# Nanobody mutations against a DUF2969 protein

The target is a DUF2969 domain-containing protein from Lactobacillaceae.

Target sequence: MSKKKQNIDVNLDEKKNSKGEVVQTLKIGSELIGEITTKESGMVADYRHKKTFPVKTVDEGIQMLISEYNLHH

Starting nanobody, numbered sequentially: QVQLQESGGGLVQAGGSLRLSCAASERTDSIKRMGWFRQGPGKEREFAAAIILDYGVTYYADSVKGRFTISRDNDKNTVYLQMNSLKPDDTAVYYCAAQTDEGFNFYRTEKEYDYWGQGTQVTVSS

All structures and binding outcomes here are computed, not measured.

## Round 1: V57S

After V57S, does the binder bind the target more or less avidly?

Prediction: Far less avidly. V57, in CDR2, rests against target V10 and L26; with serine, the model cannot place the binder reliably. This hydrophobic patch probably needs a nonpolar partner.

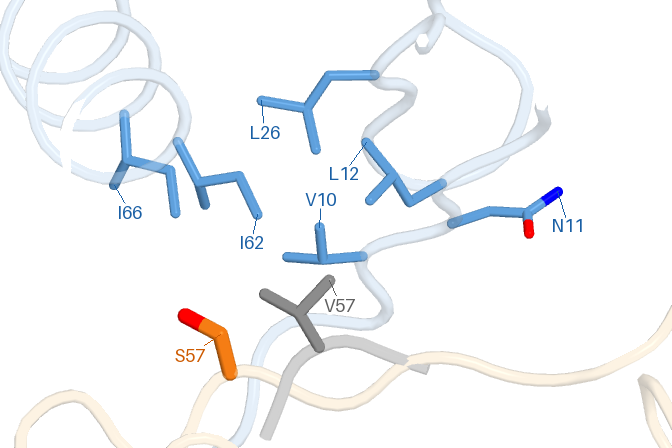
V57S near target V10, L12 and L26, with the old side chain gray, the new one orange and target residues blue. Only one of the repeated predictions is pictured each time, with dashes for its possible hydrogen bonds; a bond that most other predictions lack is treated as absent in the text.

## Round 2: Y59W

Were the binder to carry Y59W, how would it fare against the baseline?

Prediction: Likely on par. Either aromatic ring at this CDR2 position lies against target L12, so tyrosine stays.

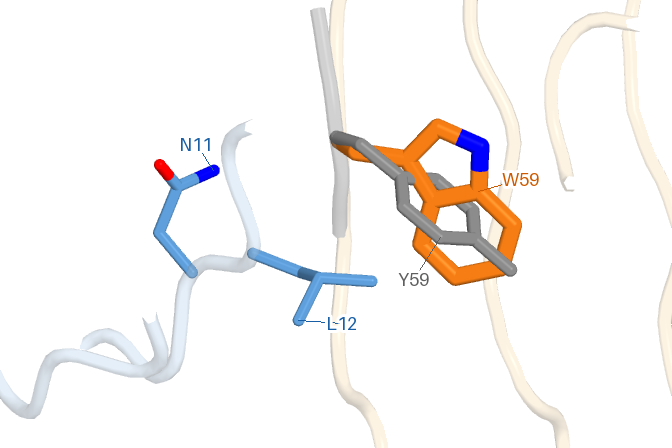
Y59W beside target N11 and L12.

## Round 3: E102N

Should I expect E102N to boost binding?

Prediction: No, expect no change. Both side chains only graze target D59 from CDR3. Binder G103 loses its backbone hydrogen bond to D59, at no evident cost.

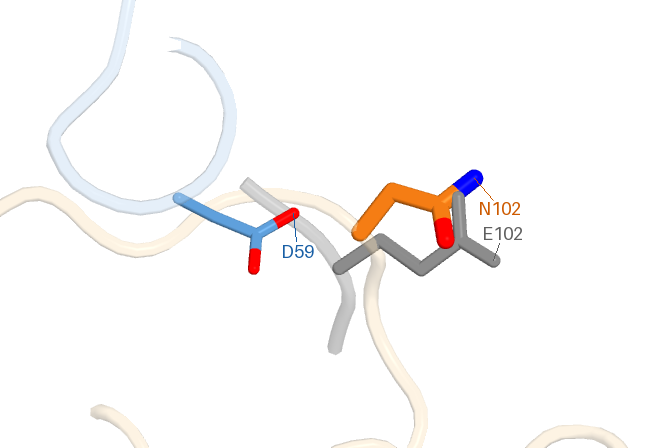
E102N near target D59.

## Round 4: Y59P

Does Y59P make binding more or less avid?

Prediction: Less avid, it seems, and the binding pose becomes uncertain. Proline removes the ring covering target L12 and, lacking a backbone NH, may distort the binder's strand.

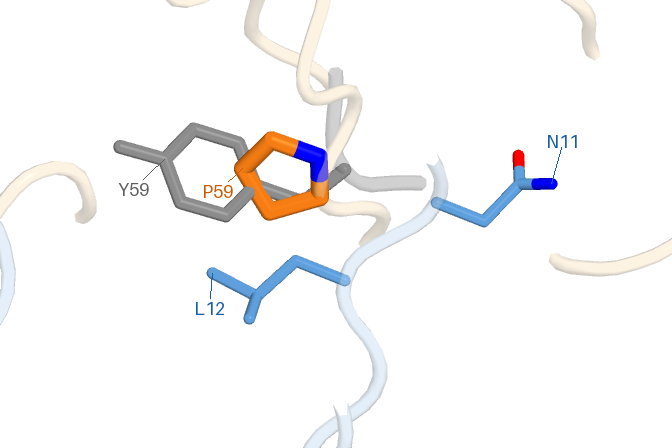
Y59P beside target N11 and L12.

## Round 5: Y107M

How would a binder carrying Y107M fare?

Prediction: Likely better than the baseline. The CDR3 tyrosine only brushes target E14, whereas methionine settles against L12, D13, E14 and Q24. Its flexible chain probably fits this strand surface better, although binder G103 loses its bond to target D59. Y107M joins the baseline.

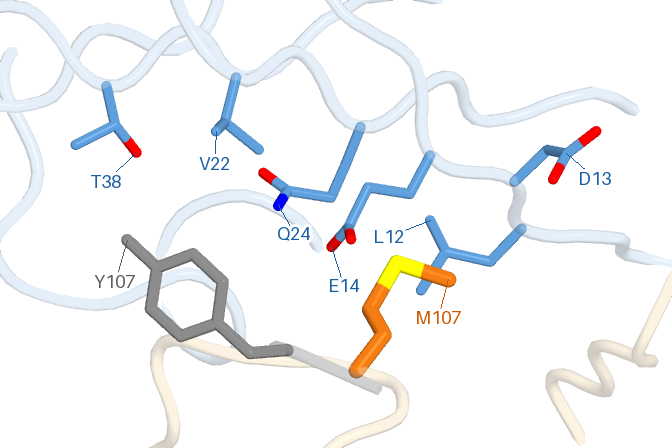
Y107M among target L12, D13, E14 and Q24.

## Round 6: K32R

Should I expect a boost from K32R?

Prediction: Yes, a boost is likely. The CDR1 lysine makes no lasting contact, but arginine forms a salt bridge with target D59 and leans on Q63, probably helped by its longer reach. In CDR3, G103 regains its bond to D59, F104 meets target I62, and N105 hydrogen-bonds to the backbone of target V58. Binder Y55 leaves Q63. K32R is kept.

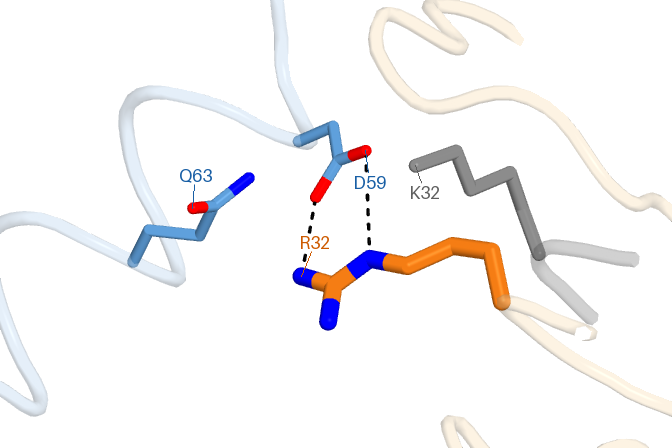
K32R beside target D59 and Q63.

## Round 7: I52T and F104V

After I52T and F104V, is binding more or less avid?

Prediction: Far less avid, it seems. In CDR2, T52 gives up isoleucine's contact with target I62. V104 merely skims target T57, losing phenylalanine's packing against D59 and I62 and its backbone bonds. The binder repositions, and G103 and N105 lose their hydrogen bonds. Uncovering the target's helix is a plausible cause, but neither mutation can be blamed alone.

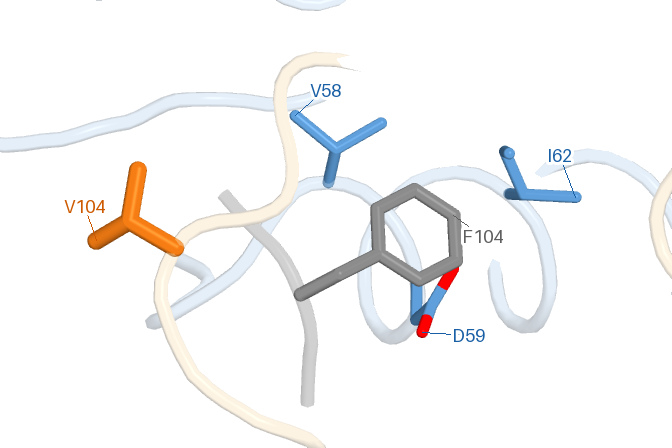
F104V near target V58, D59 and I62.

## Round 8: Y55F

Were the binder to carry Y55F, how would it compare?

Prediction: Likely worse than the baseline. The CDR2 tyrosine touches target K5 and I66; phenylalanine lies against I62, Q63 and I66. Meanwhile, binder F104 leaves I62, and G103 and N105 lose hydrogen bonds. Without its hydroxyl, the ring may sit where it unsettles CDR3.

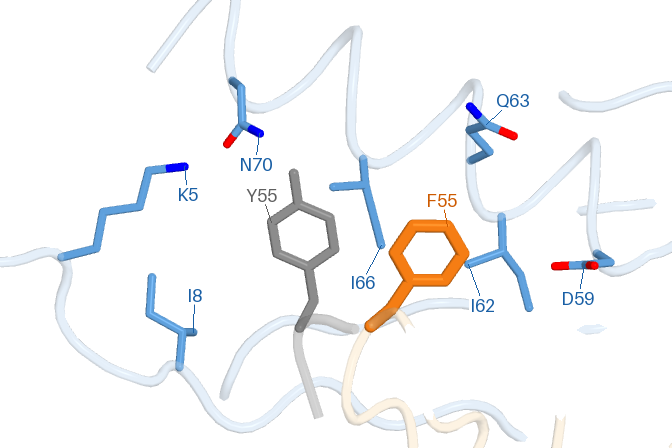
Y55F among target K5, I62, Q63 and I66.

## Round 9: G56N and T58I

Should I expect G56N with T58I to boost binding?

Prediction: Yes, a gain is likely. In CDR2, G56 only grazes target I8, D9 and V10, while N56 nestles against D9, hydrogen-bonds to it and pairs with the V10 backbone. I58 keeps threonine's backbone bonds to target V10 and L12 and adds contact with D9. The pair seems to reinforce a strand-to-strand junction, though the credit cannot be divided. Both are carried forward.

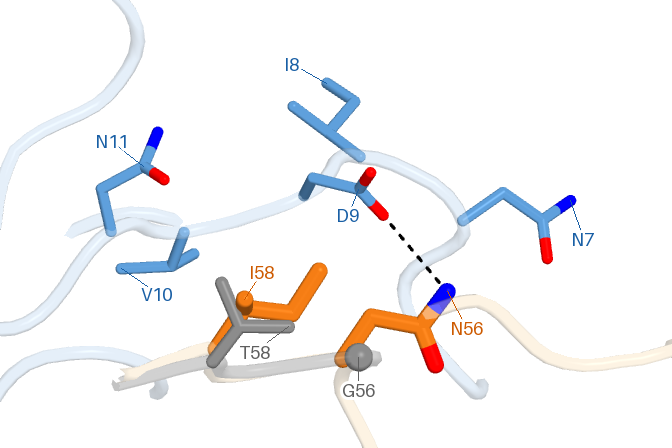
G56N and T58I along target D9, V10 and N11.

## Round 10: N56Y and G103Y

After N56Y and G103Y, does the binder hold on more or less avidly?

Prediction: Far less avidly. Y56 keeps the backbone pairing with target V10 but trades D9 for N7. Y103 lies against target T57 and D59 without glycine's hydrogen bond, and binder R32 leaves Q63. Either bulky ring may be a poor fit.

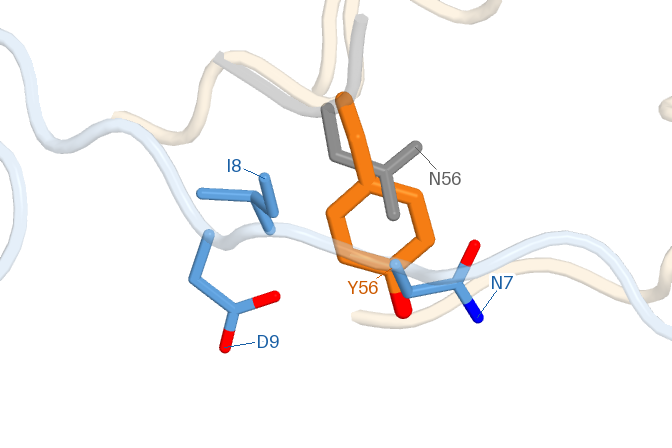
N56Y near target N7, I8 and D9.

## Round 11: Y55N

How would the binder fare with Y55N?

Prediction: Likely far worse than the baseline. Tyrosine rests on target I66, while asparagine only brushes I8, V10, I62 and I66. A short polar side chain probably covers these hydrophobic residues poorly.

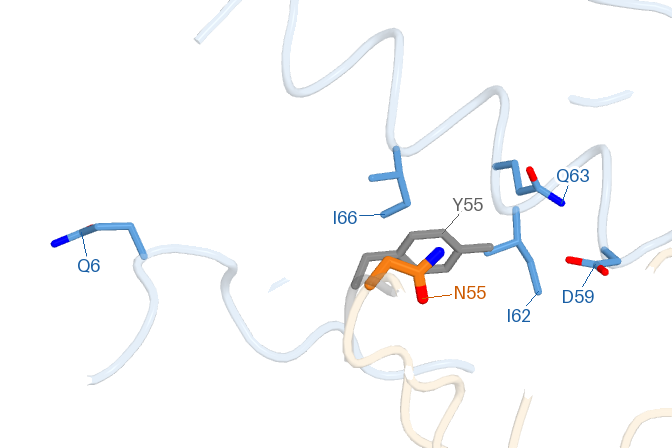
Y55N near target I62, Q63 and I66.

## Round 12: D29S and T109S

Should I expect a boost from D29S with T109S?

Prediction: No, expect no change. Neither position, in CDR1 and CDR3 respectively, engages the target before or after. Binder I58 picks up target N11 without evident benefit, and the baseline stands.

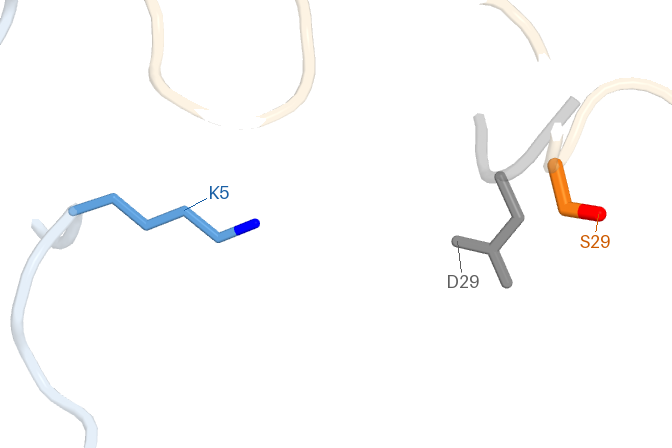
D29S with target K5.

## Round 13: I52L and D54S

Do I52L and D54S make binding more or less avid?

Prediction: Less avid, it seems. L52 sits more firmly against target I62 than isoleucine does, and position 54, also in CDR2, stays out of contact. Binder R108 gains a salt bridge with target E14 and F104 reaches target V58, while R32 leaves Q63. These contacts do not clearly explain the decline.

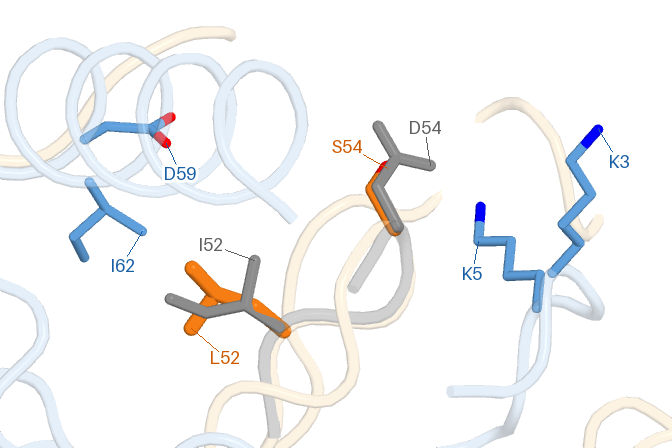
I52L and D54S with target K3, K5, D59 and I62.

## Round 14: M107S

Were the binder to carry M107S, how would it fare?

Prediction: Likely far worse than the baseline. Methionine spans target L12, E14 and V58; serine holds none of them. Binder F106 takes up L12 and V58, but F104 leaves I62 and R32 leaves Q63. Serine seems too short and polar to fill the space between the target's strand and helix.

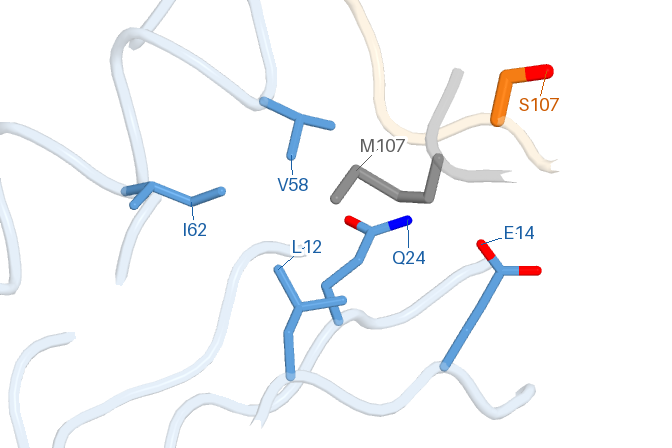
M107S among target L12, E14 and V58.

## Round 15: T109S

Should I expect T109S alone to boost binding?

Prediction: No, expect no change. Neither threonine nor serine engages the target from this CDR3 position.

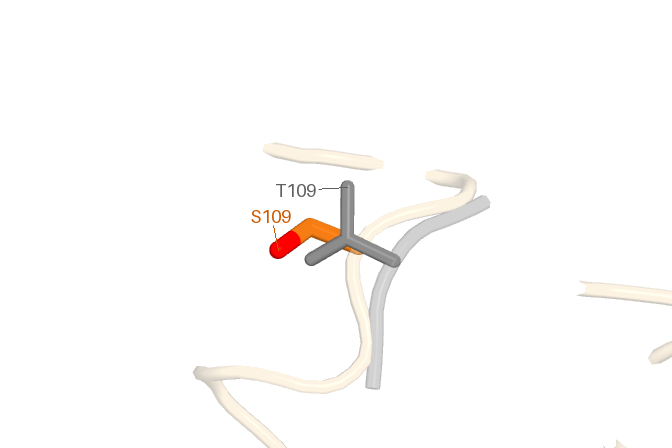
T109S, with no target residue close enough to draw.

## Round 16: I58R and N105L

After I58R and N105L, is binding more or less avid?

Prediction: Less avid, it seems. R58 retains the backbone pairing but loses contact with target D9, despite their opposite charges. L105 still touches target T57, but its nonpolar side chain cannot hydrogen-bond to the target's V58 backbone. The binder moves, breaking R32's salt bridge and N56's bond to D9. Either mutation could be responsible.

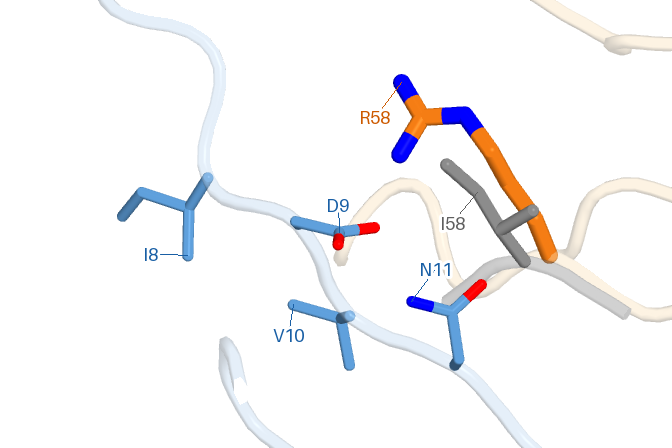
I58R beside target D9, V10 and N11.

## Round 17: I58V

How would a binder with I58V compare?

Prediction: Likely on par with the baseline. Valine, also branched and nonpolar, keeps the backbone pairing and touches target D9 and N11. Binder N56 loses its hydrogen bond to D9, suggesting that bond is dispensable. Isoleucine stays.

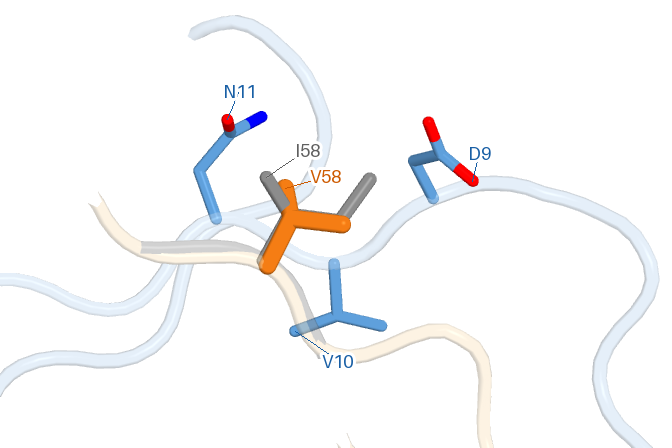
I58V beside target D9, V10 and N11.

## Round 18: I58N

Should I expect I58N to boost binding?

Prediction: No, expect a decline. Asparagine keeps the backbone bonds and hydrogen-bonds to target N11, but stops resting against D9. Branched side chains such as isoleucine and valine favor strand geometry, which may matter more than the new bond.

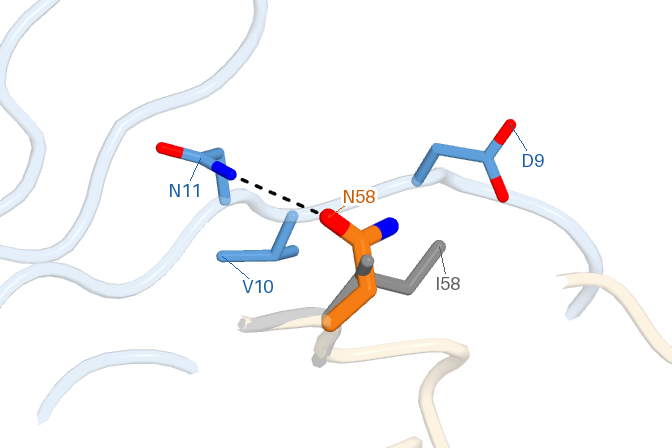
I58N beside target D9, V10 and N11.

## Round 19: E102R

After E102R, does the binder bind more or less avidly?

Prediction: Apparently neither; binding looks unchanged. Glutamate skims target D59 and Q63, and arginine only skims D59, forming no salt bridge. The position seems too peripheral for charge to matter, and E102 stays.

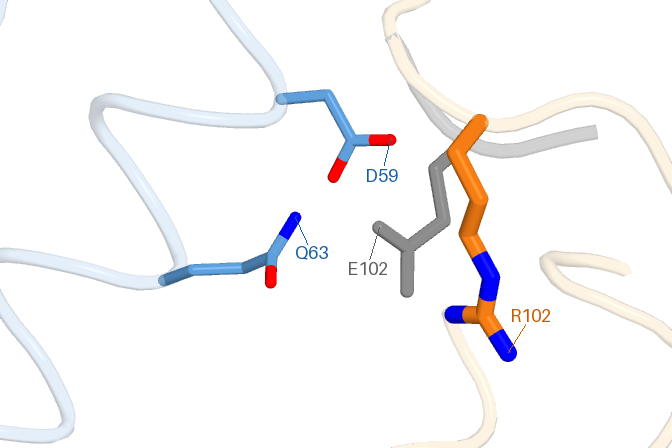
E102R near target D59 and Q63.

## The resulting design

The best design carries K32R, G56N, T58I and Y107M. It is predicted to bind far better than the starting nanobody, with a confidently modelled interface.

Final sequence: QVQLQESGGGLVQAGGSLRLSCAASERTDSIRRMGWFRQGPGKEREFAAAIILDYNVIYYADSVKGRFTISRDNDKNTVYLQMNSLKPDDTAVYYCAAQTDEGFNFMRTEKEYDYWGQGTQVTVSS

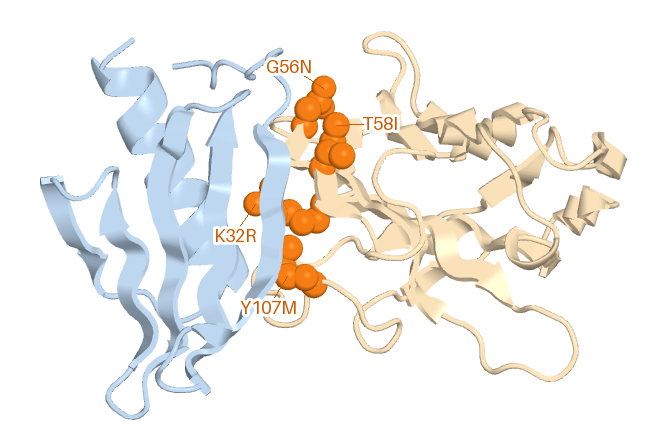
The final complex, with the target pale blue, the binder pale orange and the changed side chains as orange spheres.

## What does this target want from a binder?

Along the target's D9–D13 stretch, the predictions favor backbone pairing from binder positions 56 and 58, with asparagine at 56 and isoleucine or valine at 58. They also favor nonpolar V57 against target V10 and L12, and tyrosine or tryptophan at 59 over L12. Framework K65 forms a salt bridge with target D13, though it is never varied.

On the helix, they favor binder R32 opposite target D59 and Y55 against I66. G103, F104 and N105 supply hydrogen bonds and cover target I62, although each is changed only alongside another mutation. Between strand and helix, flexible, nonpolar M107 does better than tyrosine or serine.

The predictions disfavor small polar residues at binder positions 55, 57 and 107, phenylalanine at 55, asparagine at 58 and proline at 59. The substitutions tried at 29, 102 and 109 make little predicted difference.